# Fitting a minibinder to a Novosphingobium carboxymuconolactone decarboxylase-like protein

This site mixes greasy side chains with charged and polar groups along several helices and loops. A binder has to cover the former without stranding the latter away from water. The target is a carboxymuconolactone decarboxylase-like domain-containing protein from an unclassified Novosphingobium, and the binder is a 70-residue minibinder. All structures and binding effects here are predicted by computer, not measured at the bench.

Target sequence: MGEDALTDKWAKGVEVFDAVYGKGSAKMVASVPRSPYLTETVEHLFGDIWATSALSIRDKRLMVIGATTMLGRADLLEIQIAGAILNGEITDEQFEEMKLLMLFYAGAGNTTALSQGIDMARKRAATLREED

Starting binder: SERRRALEQIAEDALEEVAEEKGKGPDHPRYASWRSKLSFGLAFLSPDDFPDEEAAEETIREALEDIIRR

Folding the sequences together gives this model.
């Protein structure tokens, strides 16, 4: 077994990345030069933090979706929600409840971005599942 | 941003070129799927992750060879 600590940490991070966003999602990330920022993202954010188990991937994702909703960025929300759909984490009824909750905690503008992100992610997930 | 738009244009041009090299045009039934897979992978990266536009094009074309070749 490869016991090179650097190689093992990167490979673990790639594996967790795929678990969060769908199989194969890390492919392009893993092919670019490894900046210090990207190394911390893959090895630490994914390999260490997302890899913890007291909160499931789903529970962590809900926290990230809540935080991202406050940014009002439908494009970032699409990425998280596509992962949720591919992993079967959140039902349609749950998406509706999320929008209702965030309306009061993040406001209508930011929740519009959440609604747009959900719509975009449904389309994305459908195309990602198609023919592979 | 202007750099992000340039990156997206590189990706769109590369998709068209690689698909054409393989005899597959925009009417191909899986073209939208290939575009989706490319843009999804690219969404995790910033223009700063590439040393220059040539490196970005190289990475994108390599990914497309895998996406379309399957």

Each trial makes substitutions in the binder and is compared with the parent, meaning the best design so far.

## Trial 1: Asp49Glu/Pro51Lys

Both positions lie in the loop after binder helix 2. Asp49 grazes target Val32, Pro33 and Ser35, while Pro51 rests on target Pro33. The variant is a poorer predicted binder. Glu49 hydrogen-bonds to target Ser35, but Lys51 finds no lasting partner. Losing proline's packing and rigidity may outweigh the new bond.

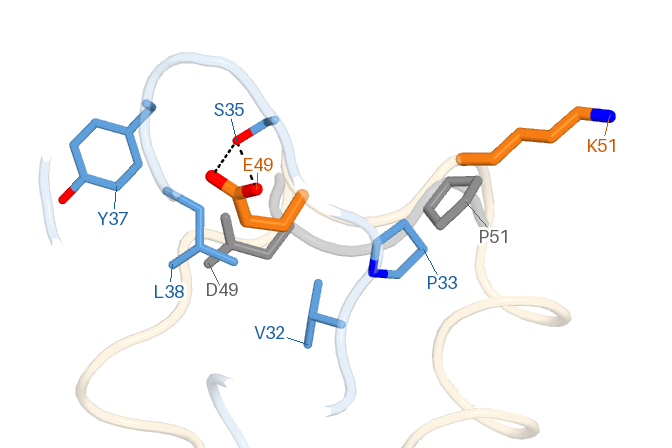
Asp49Glu/Pro51Lys near target Val32, Pro33 and Ser35, with old side chains gray, new ones orange and target residues blue. Throughout, dashed lines are the polar contacts of just the one model drawn; the text counts only contacts that most of the models share.

## Trial 2: Phe44Val/Asp66Ser

Phe44, on helix 2, sits among target Phe17, Tyr21, Val29 and Ile79. Asp66, on helix 3, forms a salt bridge with target Lys27. The pair is predicted to impair binding severely, and no reliable complex emerges. Valine is probably too short for the pocket and serine has no charge, so either could be responsible.

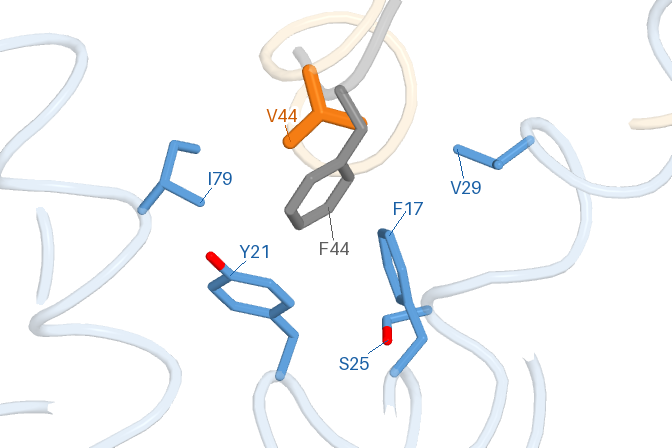
Phe44Val overlaid on the parent's pose, with target Phe17, Tyr21, Val29 and Ile79.

## Trial 3: Leu38Arg/Arg70Tyr

Leu38, on helix 2, only brushes target Met28, and the terminal Arg70 pairs with target Glu131. By the model, this variant is far less likely to bind. Its placement is too uncertain to read contacts from, but charge beside a methionine and a forfeited salt bridge are both plausible costs.

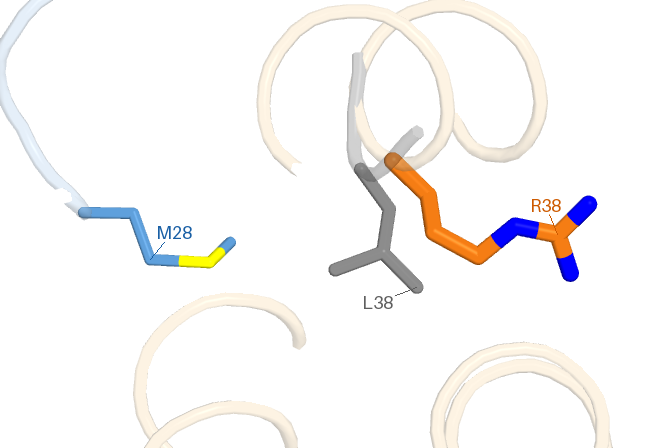
Leu38Arg overlaid on the parent's pose, beside target Met28.

## Trial 4: Phe44Tyr/Ala63Val

Phe44 occupies its hydrophobic pocket, and Ala63, on helix 3, lies at the edge of target Met28. The variant badly underperforms in silico, with no dependable binding geometry. A buried hydroxyl at 44 could be costly, although Val63 cannot be excluded.

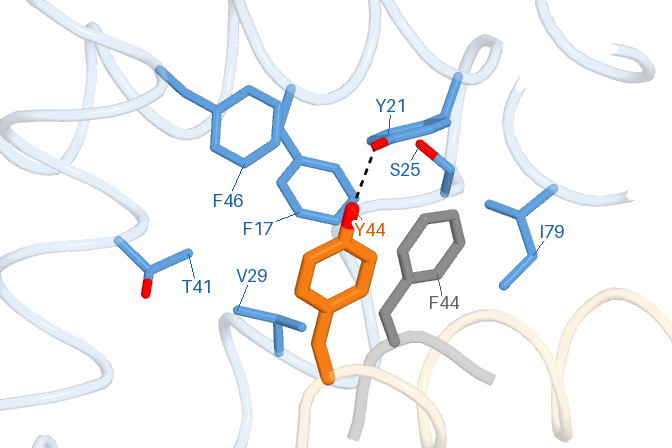
Phe44Tyr among target Phe17, Tyr21, Val29, Phe46 and Ile79.

## Trial 5: Lys37Arg/Ala63Phe

Lys37, on helix 2, leans on target Leu128, while Ala63 scarcely reaches target Met28. The result is a better predicted binder and becomes the parent. Arg37 keeps the Leu128 packing and adds a hydrogen bond to that residue's backbone. Phe63 lies against target Lys27 and Met28, covering surface that alanine leaves open. Either gain, or both, could explain the improvement.

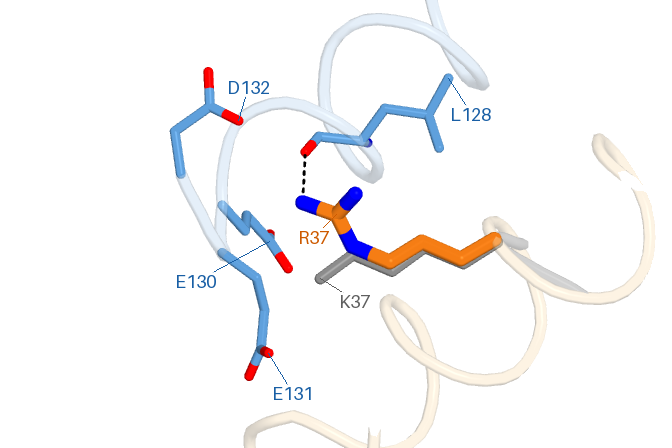
Lys37Arg beside target Leu128, Glu130, Glu131 and Asp132.

## Trial 6: Ser33Asp/Ala43Gln

On helix 2, Ser33 hydrogen-bonds to the backbone of target Thr127, and Ala43 touches target Ile79. These substitutions are expected to hurt greatly, and the model cannot settle on a complex. Aspartate brings negative charge toward an acidic target tail, while glutamine may crowd Ile79.

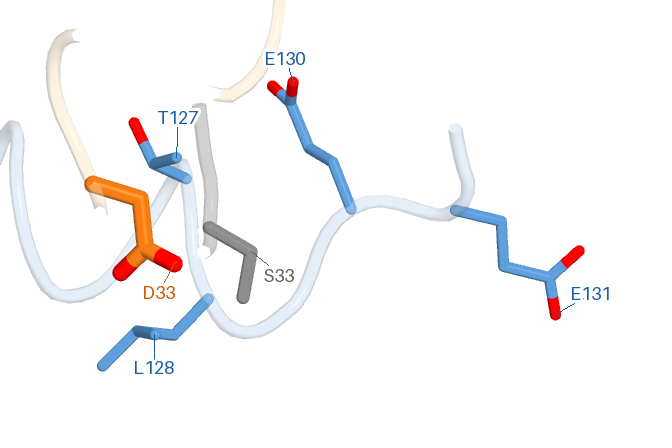
Ser33Asp near target Thr127, Leu128, Glu130 and Glu131.

## Trial 7: Leu38Phe/Leu45Lys

Leu38 has marginal contact with target Met28. Leu45, just past helix 2, covers target Met28, Val29 and Val32. This is a much poorer predicted binder, lacking a trustworthy docked position. Lysine's charge seems ill suited to that greasy patch, though Phe38 might also disturb the binder's own packing.

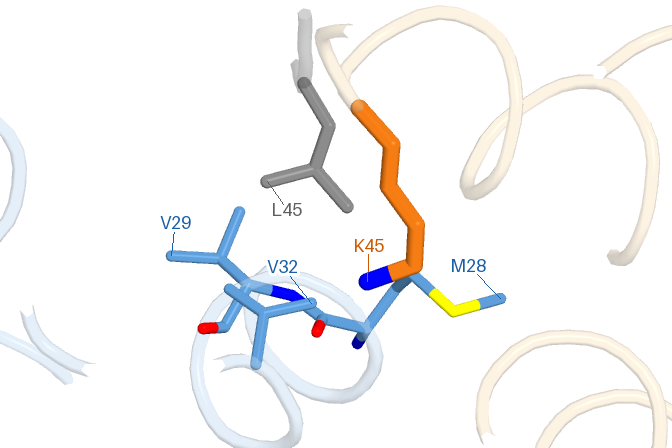
Leu45Lys overlaid on the parent's pose, with target Met28, Val29 and Val32.

## Trial 8: Arg30Gln/Phe44Trp

In this parent, Arg30 of helix 2 only skims target Glu131, and Phe44 still fills its pocket. The variant underperforms in silico. Gln30 lies against Glu131, and Trp44 reaches target Phe46 but gives up Ile79. Binder residues 33, 36 and 37 lose their hydrogen bonds to target Thr127 and Leu128, although Ser33 gains one to Glu131. The larger ring may be nudging the helix out of place.

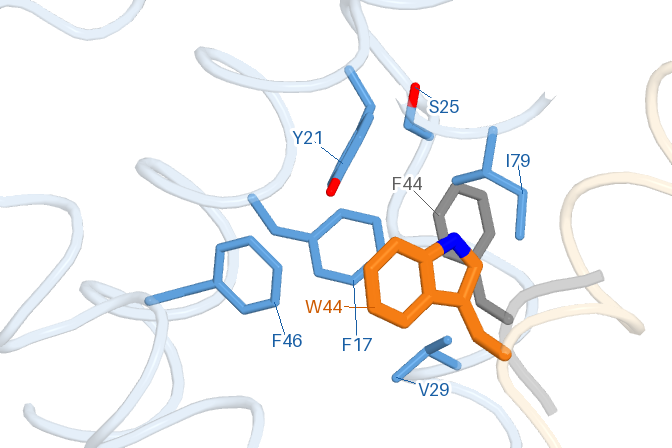
Phe44Trp among target Phe17, Tyr21, Val29, Phe46 and Ile79.

## Trial 9: Ser36Trp/Pro51Ile

Ser36, on helix 2, hydrogen-bonds to target Arg124 and Thr127, and Pro51 meets target Pro33. Together the substitutions are predicted to impair binding sharply. Trp36 packs against target Ala82, Arg124 and Leu128, but the serine's bonds vanish, as do those of binder Ser33 and Arg37. Ile51 makes no consistent contact. Added bulk seems a poor trade for this polar network, and the missing proline may compound the loss.

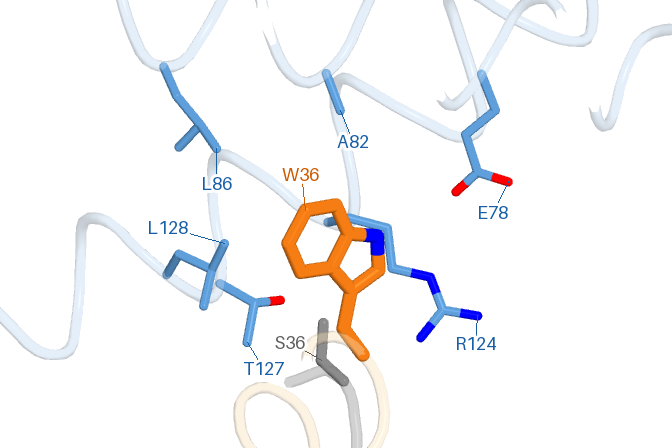
Ser36Trp near target Ala82, Arg124, Thr127 and Leu128.

## Trial 10: Ala32Arg/Leu45Thr

Ala32, on helix 2, is just within reach of target Thr127, while Leu45 spans target Met28, Val29 and Val32. The model finds this variant much less likely to bind and offers no convincing arrangement. Threonine, like lysine earlier, probably covers the hydrophobic patch poorly, but Arg32 may contribute.

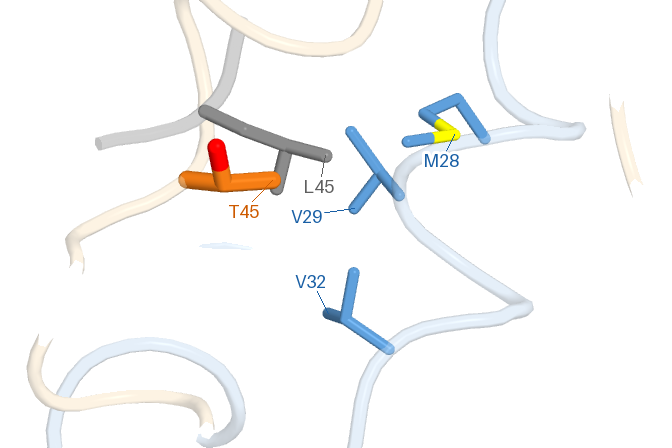
Leu45Thr beside target Met28, Val29 and Val32.

## Trial 11: Phe40Tyr/Gly41Asn

In the middle of helix 2, Phe40 contacts target Ile79, Ala82, Arg124 and Leu128, and Gly41 hardly meets target Met28. The variant strongly outperforms the parent in silico and replaces it.

Tyr40 retains the ring's packing, extends it to target Tyr21 and Ser25, and hydrogen-bonds to the Tyr21 backbone. Asn41 lies on Met28 and bonds to the backbone of target Gly24, Lys27 and Met28. Binder Ile60 also gains contact with Met28, while Phe44 loses Val29. Both new residues appear to satisfy backbone groups without sacrificing their own packing, and the credit cannot be divided.

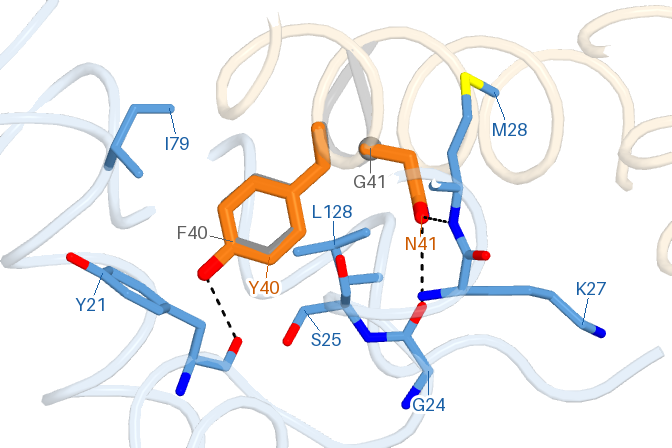
Phe40Tyr/Gly41Asn with target Tyr21, Gly24, Ser25, Lys27, Met28 and Ile79.

## Trial 12: Ala32Asn/Arg37Met

Ala32 sits at the fringe of target Thr127, and Arg37 holds target Leu128 through packing and a bond to its backbone. The pair is expected to hurt considerably. Neither new residue keeps a stable contact, and binder Ser33 loses its bond to Thr127. Methionine cannot donate arginine's hydrogen bond, which may help release this end of the helix.

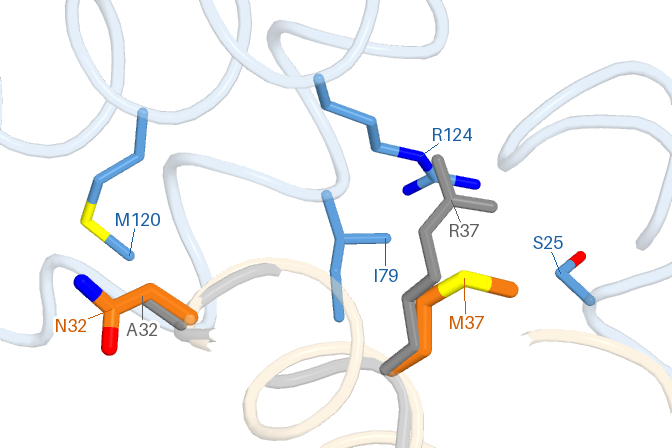
Ala32Asn/Arg37Met with the parent overlaid on the variant's pose, showing target Ser25, Ile79, Met120 and Arg124.

## Trial 13: Arg30Val/Phe44Tyr

Arg30 now forms a salt bridge with target Asp132, and Phe44 touches target Phe17, Tyr21 and Ile79. The variant is a far poorer predicted binder, with no credible docking. Valine cannot keep the salt bridge, but Tyr44 has now fared badly with different partners, suggesting that this pocket disfavors a hydroxyl.

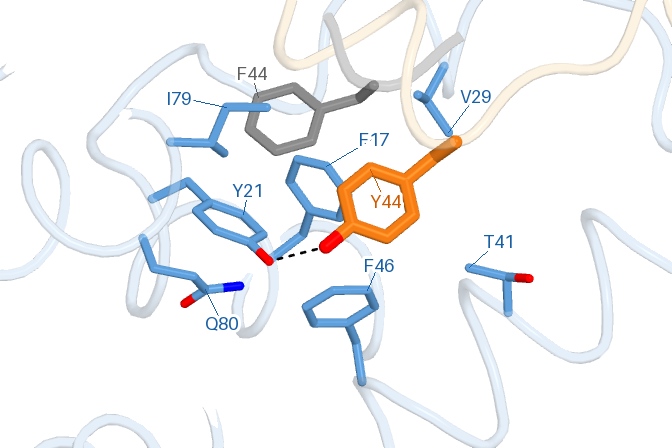
Phe44Tyr among target Phe17, Tyr21, Phe46, Ile79 and Gln80.

## Trial 14: Asn41Leu/Phe63Val

Asn41 bonds to the backbone of target Gly24, Lys27 and Met28, and Phe63 covers Lys27 and Met28. Changing both is predicted to impair binding markedly. The binder shifts, both new residues touch only Met28, and binder Ser36 and Arg37 each lose a hydrogen bond. Leucine resembles asparagine in size but lacks its amide, so polarity probably matters here, alongside the reduced coverage at 63.

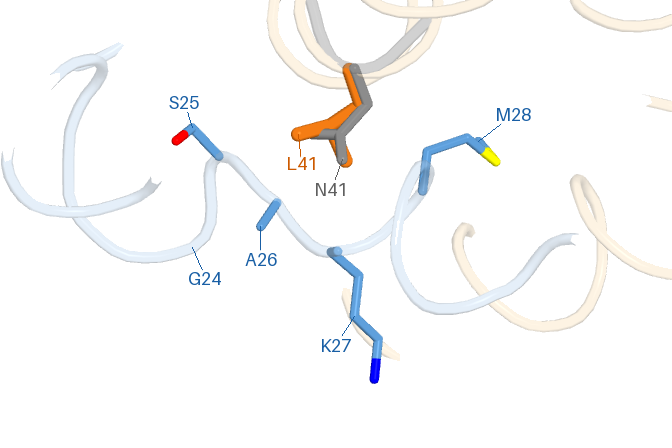
Asn41Leu beside target Gly24, Ser25, Lys27 and Met28.

## Trial 15: Ala43Glu/Arg70Gln

Ala43 rests on target Ile79, and Arg70 now lies near the like-charged target Lys27. By the model, the variant is less likely to bind. Glu43 keeps the Ile79 contact and forms a salt bridge with target Arg124, while Gln70 removes the repulsion. However, binder Tyr40 leaves Ile79, and Ser33 and Ser36 each lose a hydrogen bond. Better charge pairing apparently fails to repay that disturbance.

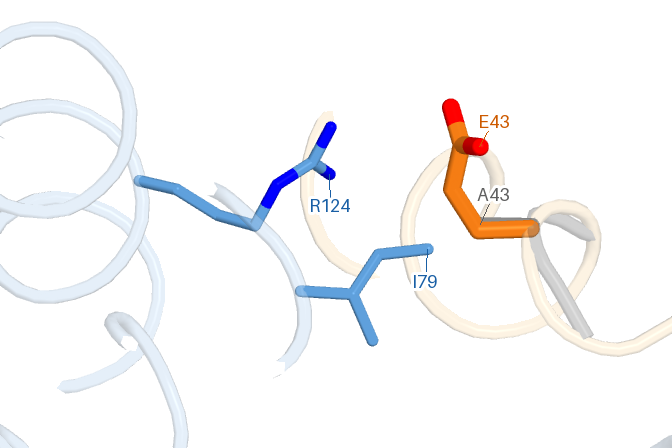
Ala43Glu with target Ile79 and Arg124.

## Trial 16: Ser36Gln/Phe44Met

Ser36 bonds to target Arg124 and Thr127, and Phe44 nestles against target Phe17, Tyr21 and Ile79. This variant underperforms by a wide margin in silico. Met44 keeps those neighbors and adds Val29, so its contacts do not explain the drop. Gln36 still bonds to Arg124 but only packs against Thr127, and binder Ser33 and Arg37 lose their bonds to the target backbone. As with tryptophan, a larger residue at 36 may pry this region apart.

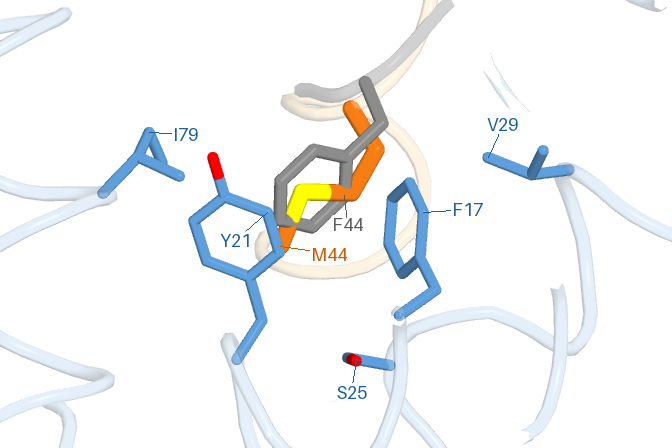
Phe44Met among target Phe17, Tyr21, Val29 and Ile79.

## Trial 17: Tyr40Gln/Phe63Ala

Tyr40 stretches from target Tyr21 and Ser25 to Ile79, Ala82, Arg124 and Leu128, while Phe63 lies over target Lys27 and Met28. Removing both rings is expected to hurt a great deal. Gln40 hydrogen-bonds to the Tyr21 backbone, Ser25 and Arg124, but packs only on Ser25. Ala63 loses Lys27, and binder Ile60 loses Met28. Extra hydrogen bonds seem unable to replace the buried aromatic surface.

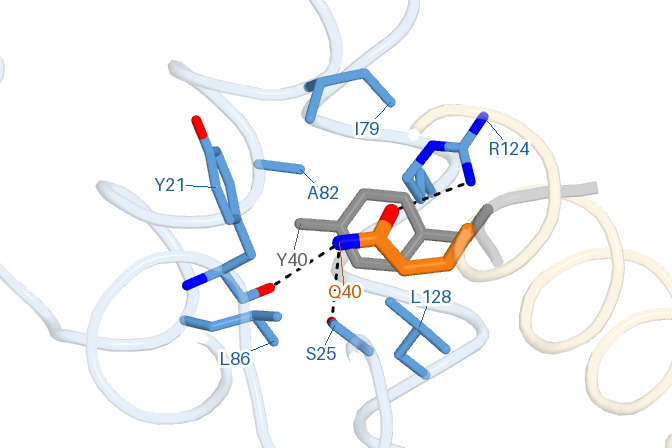
Tyr40Gln among target Tyr21, Ser25, Ile79, Ala82, Arg124 and Leu128.

## What this target wants from a binder

The best design comes from trial 11 and carries Lys37Arg/Phe40Tyr/Gly41Asn/Ala63Phe. It is a far better predicted binder than the starting design, with a confidently modelled interface.

Final binder: SERRRALEQIAEDALEEVAEEKGKGPDHPRYASWRSRLSYNLAFLSPDDFPDEEAAEETIREFLEDIIRR

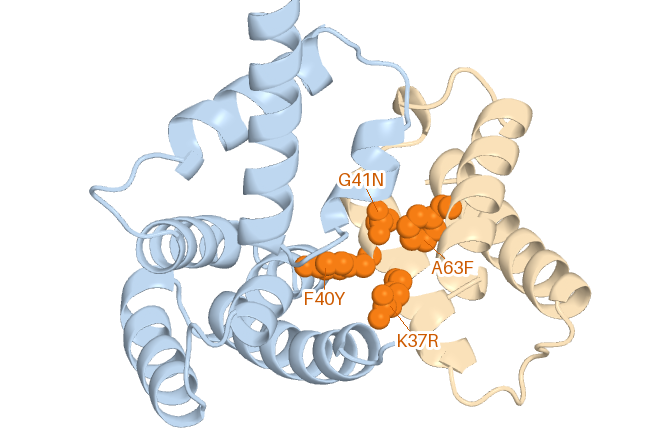
The whole final complex, with the target pale blue, the binder pale orange and side chains that differ from the start as orange spheres.

Since substitutions came in pairs, each positional preference is an inference. The predictions favor an interface centered on binder helix 2. Tyr40 supplies broad ring packing plus a bond to the target backbone, and Asn41 offers an amide to the backbone around target Gly24, Lys27 and Met28. Position 44 does best as phenylalanine against target Phe17, Tyr21 and Ile79, with a small alanine next door at 43.

On one flank, the predictions favor compact serines at 33 and 36 and arginine at 37, bonding to target Arg124, Thr127 and Leu128. On the other, they favor hydrophobic Leu45 over target Met28, Val29 and Val32, Pro51 against target Pro33, and Phe63 over target Lys27 and Met28, with binder Asp66 pairing with that lysine.

They disfavor polar residues at 44 and 45, added bulk at 36 and 43, and losing the rings at 40 and 63. A new salt bridge or hydrogen bond is not expected to help if it comes at the cost of central packing or the existing bonds to the target's backbone.